# Designing a nanobody against a bacterial DUF86 domain-containing protein

Target sequence: MLSPEDAVRLRHMLEATEKAMTFSKNRTRADLDTDEQLTLALTRLLEIIGEAAAAVSESVRNQDTGISWRAIIGTRNRLIHGYFDVDKDIIWKIISQDLPHLLAELRRRLA

Starting nanobody, numbered sequentially along the chain: DVQLVESGGGLVQPGGSLRLSCAASGRTFSIYTMGWFRQAPGKEREFVVAIDWDGYTNDAVSLEGRFTISRDNAKNTVYLQINSLRPEDTAVYYCASLKLIFVNDPLNLNSYGYWGQGTLVTVSS

The two are predicted to dock like this:
């Protein structure tokens, strides 16, 4: 059973995941090359997911082997290679391929 | 498409060492967890060791640290150093890549979506 604090952190992850999927609906990888507002929004949402994940208690993270907590928490280090250098290919792969699965896992844990 | 090709297998004496290589192609190799599994004759494929994007590793406790994974992202290659070889280490060794980045279990073979054909290691008794 989740503590109230951990449940809040999972809910923040869930909400940011839902927003990222909403913002990317009917979009393509190529849109990240032309829509700076979209790219910045998706990047920030992934950072929010990582920040919320880092705030989840270590005991919950250690017991939950179905979510790659280290990968989520370390997302910023993977995505940003300099002040203005963002890896759009990695952003798109996470948004399009990983987030639907993360959404399902977060919903299951908050049910 | 992702392709993984293992090499470096062969016949070794007990107490010896081998270094296996896995050449990867077909996607951004550096962002995925890579793993090594093995399958001895008549046994199920079993987890050996895995390495994350940042170099963090998970290894099977029963193997007592004799198996060391490393990666060279510039060459798209993963290595398995096997030390202090024993006859029970005889197996086909498989390189594998996870399907997803955020939702996976590196110890669970069902989390891996891409597999090499394997390389045979034989340790003579």
């Amino acid at each position: 059973m989740l503590s109230p604090e951990d449940a809040v952190r999972l809910r923040h992850m869930l909400e940011a995941t839902e927003k990222a999927m909403t913002f990317s609906k009917n979009r393509t990888r190529a849109d990240l090359d032309t829509d700076e507002q979209l790219t910045l929004a998706l990047t920030r949402l992934l950072e929010i997911i990582g920040e919320a994940a880092a705030a989840v208690s270590e005991s919950v993270r250690n017991q939950d082997t179905g979510i790659s907590w280290r990968a989520i928490i370390g997302t910023r280090n993977r995505l940003i290679h300099g002040y203005f250098d963002v890896d759009k290919d990695i952003i798109w792969k996470i948004i399009s391929q990983d987030l639907p699965h993360l959404l399902a896992e977060l919903r299951r844990r908050l049910a | 498409d992702v392709q993984l090709v293992e090499s470096g297998g062969g016949l070794v004496q007990p107490g010896g060492s081998l270094r296996l290589s896995c050449a990867a192609s077909g996607r951004t190799f550096s962002i995925y967890t890579m793993g090594w599994f093995r399958q001895a004759p008549g046994k199920e494929r079993e987890f050996v060791v895995a390495i994350d994007w940042d170099g963090y590793t998970n290894d099977a406790v029963s193997l007592e640290g004799r198996f060391t994974i490393s990666r060279d992202n510039a060459k798209n290659t993963v290595y398995l150093q096997i030390n202090s070889l024993r006859p029970e280490d005889t197996a086909v060794y498989y390189c594998a890549s996870l399907k997803l980045i955020f939702v996976n279990d590196p110890l669970n073979l069902n989390s891996y979506g891409y597999w090499g054909q394997g390389t045979l290691v034989t340790v003579s008794s």

Every structure and every verdict on binding here comes from computation, not from experiment.

## F102A+N104Q

The first candidate changes the nanobody's CDR3 loop. F102 lies against target A71, I72, T75, I94, D98 and L99, and N104 hydrogen-bonds to target S68.

The pair ranks far lower than the parent sequence, and no reliable binding position emerges. Losing the aromatic ring is a plausible cause, though the two substitutions cannot be separated here.

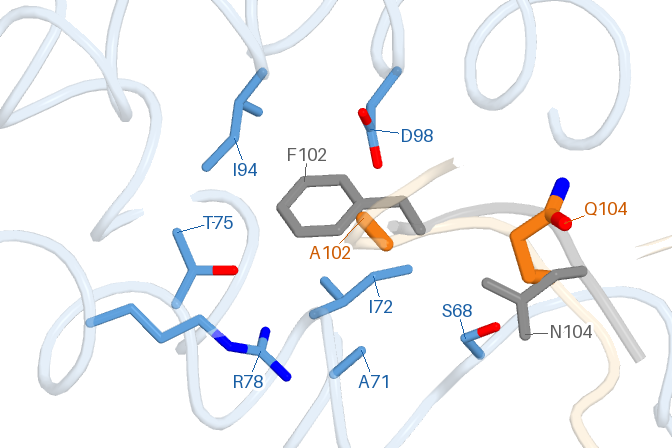
F102A+N104Q, with old side chains in gray, new ones in orange, and target residues including S68, I72 and I94 in blue. Only one of the repeated predictions is pictured each time, with dashes for its possible hydrogen bonds; some don't hold up in repeat predictions, and the text doesn't count them.

## D52W

In CDR2, tryptophan replaces D52, which forms a salt bridge with target R70. The ranking is essentially unchanged, so the parent stays. W52 rests against R70, and an aromatic face beside arginine may roughly repay the lost charge pair.

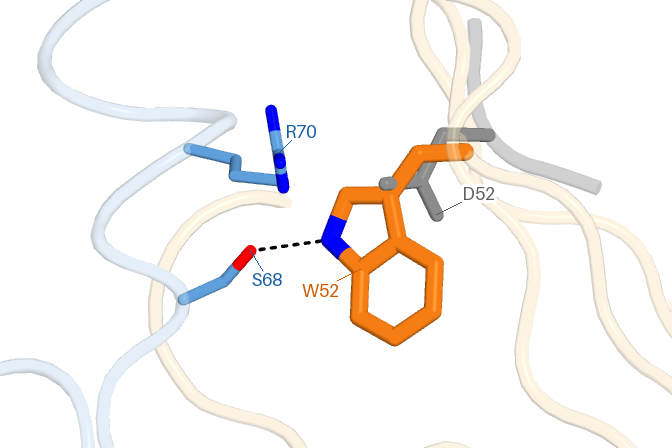
D52W beside target S68 and R70.

## D54E

Binder D54 also makes a salt bridge with target R70, and glutamate lengthens it by one carbon. This is computed to be about neutral and is not kept. The bridge survives, suggesting that these flexible side chains can absorb the extra length.

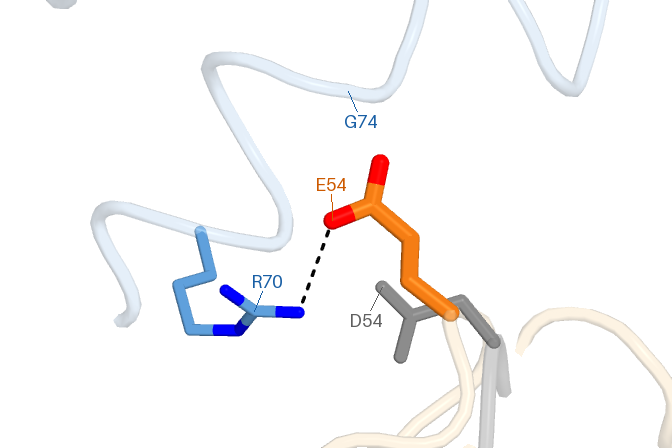
D54E with target R70 and G74.

## I101A+N104S

Both substitutions shrink CDR3 side chains. I101 touches target I94 and D98 and hydrogen-bonds to D98 through its backbone, while N104 bonds to target S68.

This candidate is expected to be a far stronger binder and becomes the parent sequence. The nanobody shifts, with the backbones of A101 and S104 bonding to target T75 and S68, respectively. Binder W53 leaves target R78 and gains R70 and I73, while binder I31 leaves target I90. A slimmer loop may settle better against the helices, although neither substitution can take sole credit.

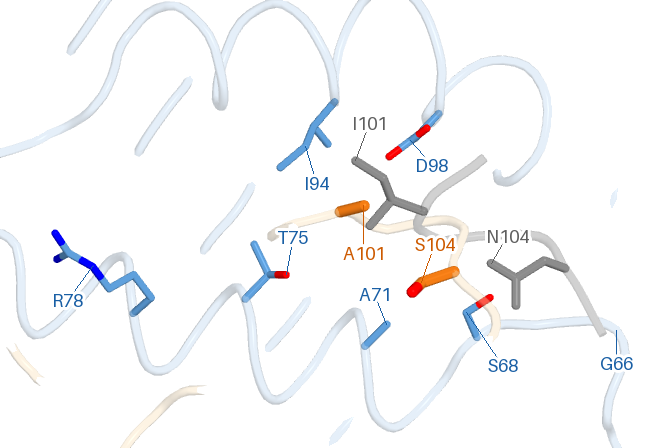
I101A+N104S among target residues including S68, T75, I94 and D98.

## A101V

Valine adds a branch to binder A101, whose backbone bonds to target T75. The result ranks far lower.

The nanobody moves, and the V101 backbone bonds to target S68 and D98 instead. Some starting contacts return, including binder I31 with target I90. Since valine and the original isoleucine both branch close to the backbone, the parent's arrangement may lack room for such a shape.

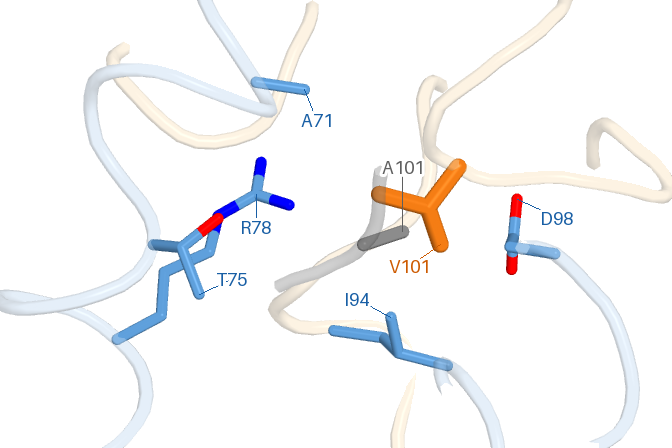
A101V near target T75, I94 and D98.

## I31Y

In CDR1, I31 leans on target R78. With tyrosine in its place, the candidate ranks higher and is carried forward as the parent.

Y31 reaches target N77 and H81 as well as R78. Broader coverage of this polar stretch of helix may explain the gain, whether or not that takes an aromatic ring.

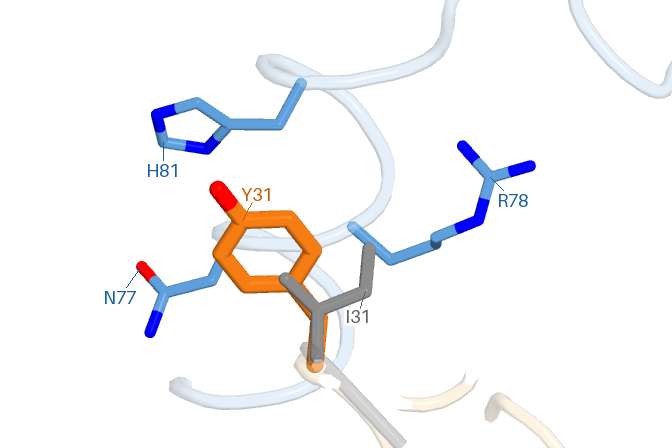
I31Y against target N77, R78 and H81.

## L100W+F102M

Binder L100 touches target T75, R78 and I90. F102 now occupies a largely hydrophobic pocket formed by target L46, I49, I72, T75, I94, D98 and L99. Enlarging the first and making the second flexible is computed to be strongly unfavorable.

The nanobody shifts, placing W100 against target Q97 and H101. M102 keeps I72, I94 and D98 but misses the rest of the pocket. Both replacements are hydrophobic, so shape probably matters at one or both sites.

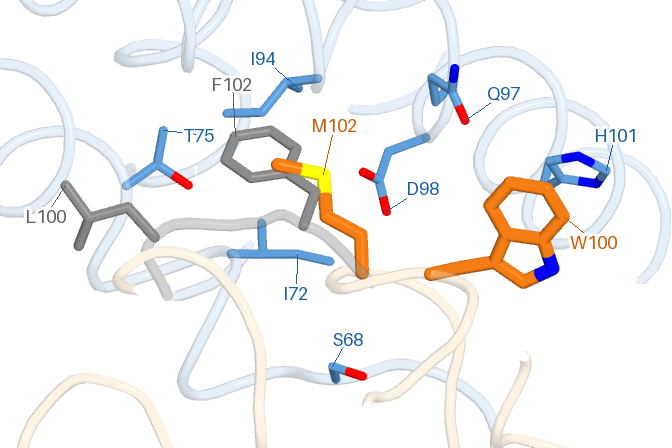
L100W+F102M with target residues including I72, I94, Q97 and H101.

## D52W on the current parent

Binder D52 now both lies against target R70 and forms a salt bridge with it. This time tryptophan ranks higher, and it joins the parent sequence.

W52 covers target R70 and A71. Nearby, binder W53 gains a hydrogen bond to the R70 backbone and D54 settles against that arginine, while the backbone of binder L98 bonds to target R78. The same substitution was neutral earlier, so the intervening changes have probably placed CDR2 where the large ring is useful.

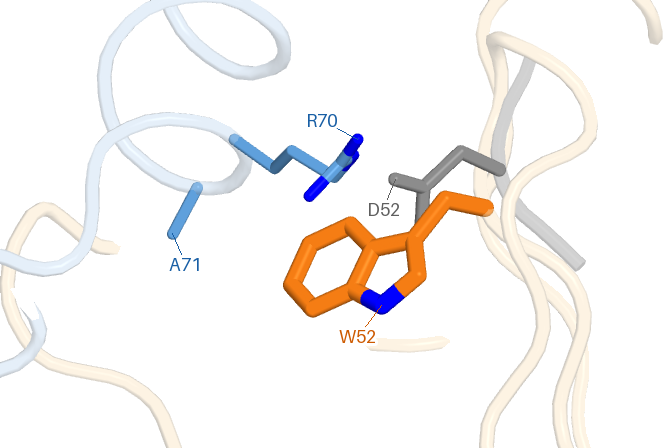
D52W beside target R70 and A71.

## Y31I

Binder Y31 touches target N77, R78 and H81, and now also hydrogen-bonds to H81. Restoring isoleucine leaves the ranking about level, and the parent keeps tyrosine.

I31 reaches the same residues without the hydrogen bond. With W52 present, either side chain seems able to cover this patch, and the bond appears to add little.

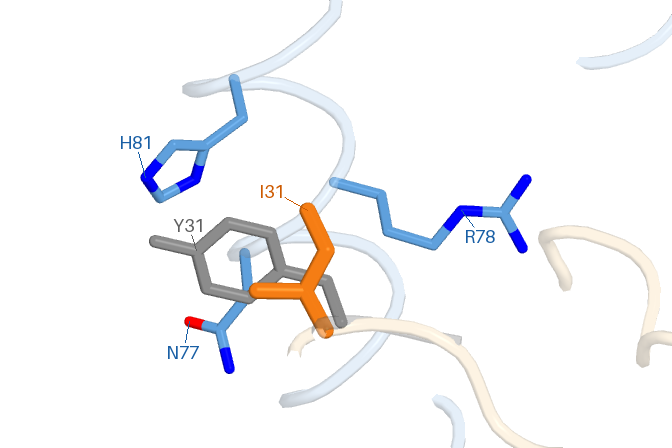
Y31I with target N77, R78 and H81.

## K99S

Binder K99 sits near another positive charge, target K93, and serine removes that pairing. The candidate is expected to be a much weaker binder.

S99 finds no lasting partner, and the nanobody moves, pulling its Y31 off target N77 and H81. The lysine's contacts do not explain the loss. It may support the shape of CDR3.

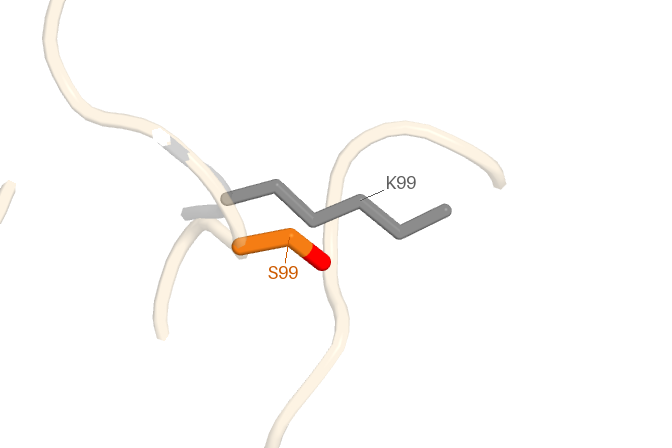
K99S, with the parent overlaid on the new pose and no target residue near enough to draw.

## L98E+L100D

Two binder leucines become acids. L98 bonds through its backbone to target R78, and L100 nestles against target T75, R78 and I90. Together the substitutions rank far lower.

In the shifted complex, E98 has no stable contact. D100 hydrogen-bonds to target H101 but lies near the negatively charged target D98. Lost hydrophobic contact and charge repulsion could both contribute, and neither acid pairs with R78.

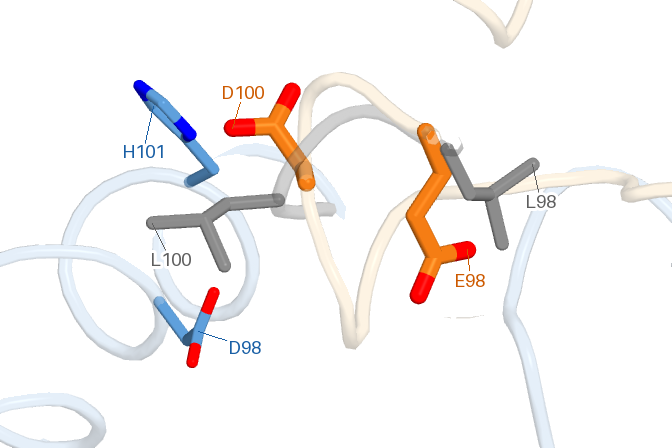
L98E+L100D near target D98 and H101, with the parent overlaid on the new pose.

## L100I+F102P

Isoleucine replaces binder L100, beside target T75, R78 and I90, and proline replaces F102, which fills the pocket and bonds through its backbone to target D98. The combination is computed to be highly unfavorable.

I100 keeps the leucine's partners, whereas P102 touches only target I72, I94 and D98. The backbone bonds from binder positions 102 and 103 to D98 both disappear. Proline, short and lacking an amide hydrogen, is the likelier cause, though it is not tested alone.

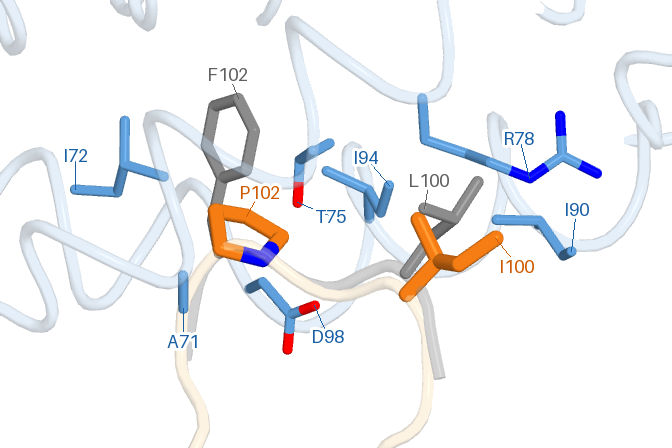
L100I+F102P among target residues including I72, T75, I90 and D98.

## T28F

Binder T28, in CDR1, only grazes target H81. Phenylalanine here ranks about the same and is not adopted. Its ring meets target R78, H81 and D85, but covering these polar groups may cost as much in lost hydration as it gains in contact.

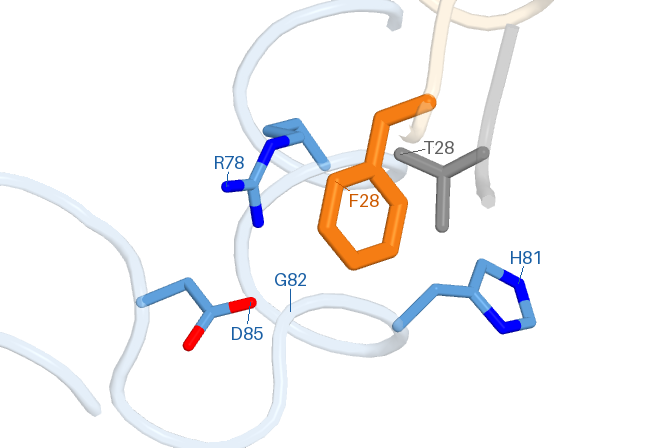
T28F near target R78, H81 and D85.

## F102S

Serine alone replaces binder F102, whose ring reaches target L46, I49 and L99 in the pocket. The candidate ranks far below the parent, and the nanobody can no longer be placed with confidence.

This isolates the importance of position 102. A small polar side chain presumably leaves the pocket unfilled, in keeping with the losses in the pairs containing alanine, methionine or proline.

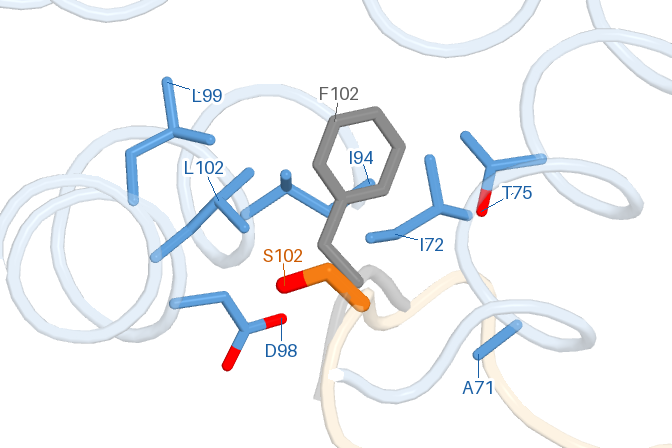
F102S among target residues including I72, I94 and L99.

## W53Q

Glutamine replaces binder W53, which lies over target I73 and G74 and hydrogen-bonds to the backbone of R70. A weaker binder is expected.

Q53 touches target R78 instead, and the nanobody shifts so that its Y31 loses N77 and R78. Glycine leaves an open spot on a helix, which a broad ring probably covers better than a flexible amide.

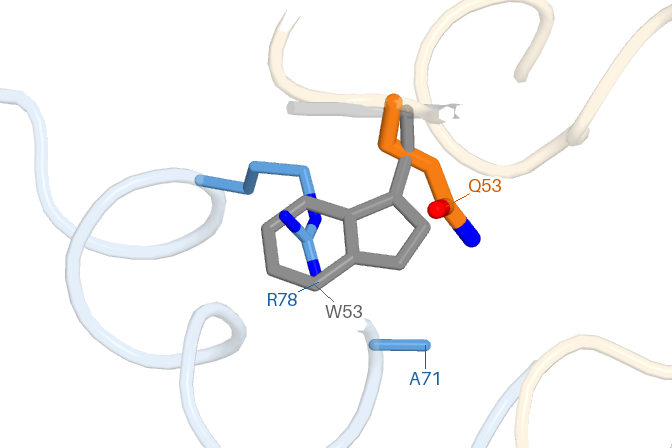
W53Q with target A71 and R78, the parent overlaid on the new pose.

## L100S

Binder L100, in contact with target T75, R78 and I90, becomes serine. This single substitution is computed to be strongly unfavorable.

S100 hydrogen-bonds to target D98 in a rearranged complex, and binder Y31 loses target N77 and H81. The leucine's nonpolar bulk likely helps hold the nanobody in place, since the pairs carrying tryptophan or aspartate here also move it, while the pair with isoleucine does not.

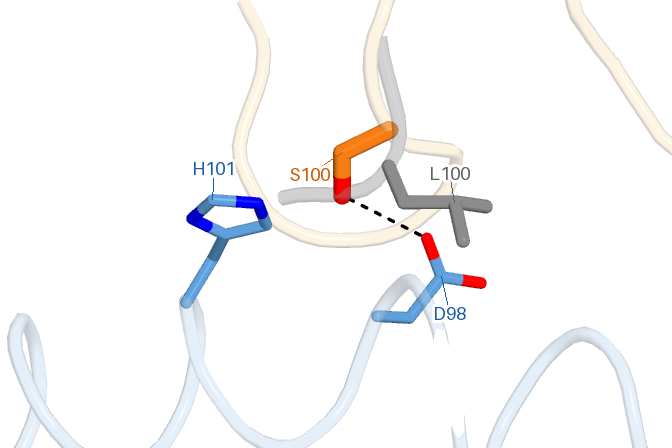
L100S near target D98 and H101, with the parent superimposed on the new pose.

## S104T

Threonine adds a methyl group to binder S104, whose backbone bonds to target S68. The ranking hardly moves, and serine stays. T104 makes the same bond, probably because a backbone contact can tolerate a modest change of side chain.

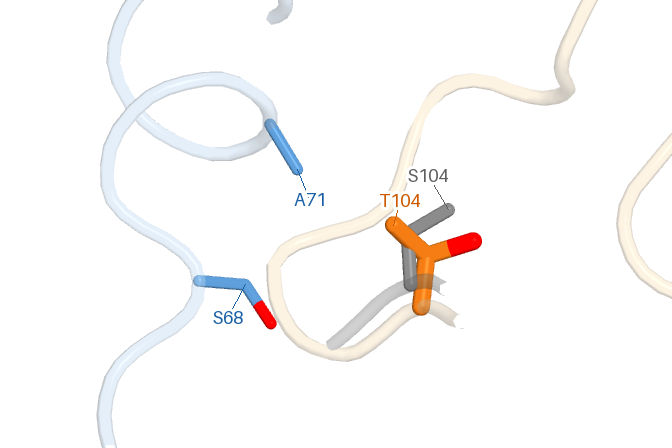
S104T beside target S68 and A71.

## What this target wants from a binder

The best design carries I31Y+D52W+I101A+N104S. It ranks far higher than the starting nanobody, and its interface is predicted with confidence.

Final sequence: DVQLVESGGGLVQPGGSLRLSCAASGRTFSYYTMGWFRQAPGKEREFVVAIWWDGYTNDAVSLEGRFTISRDNAKNTVYLQINSLRPEDTAVYYCASLKLAFVSDPLNLNSYGYWGQGTLVTVSS

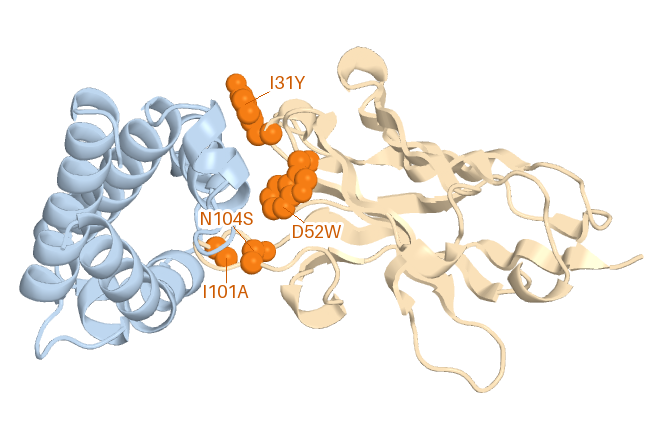
The final complex, with the target in pale blue, the binder in pale orange and the substituted side chains as orange spheres.

The predictions favor a hydrophobic anchor in CDR3: phenylalanine at 102 for the pocket lined by target L46, I49, I72, I94 and L99, and leucine at 100 against target T75, R78 and I90. Between them, alanine at 101 is preferred to a branched residue. The loop's backbone bonds to target S68, T75, R78 and D98, and either serine or threonine serves at 104.

In CDR2, they favor tryptophans at 52 and 53 along the target helix from R70 to G74, with the gain at 52 depending on the rest of the design. Either acid at 54 pairs with R70. CDR1 is more permissive, as tyrosine and isoleucine at 31 cover target N77, R78 and H81 about equally well in the final setting, and a ring at 28 adds no clear benefit.

The predictions argue against shrinking F102, branching at 101, or putting small or polar residues in place of L100 or W53. They also favor keeping K99, despite the like charge beside it.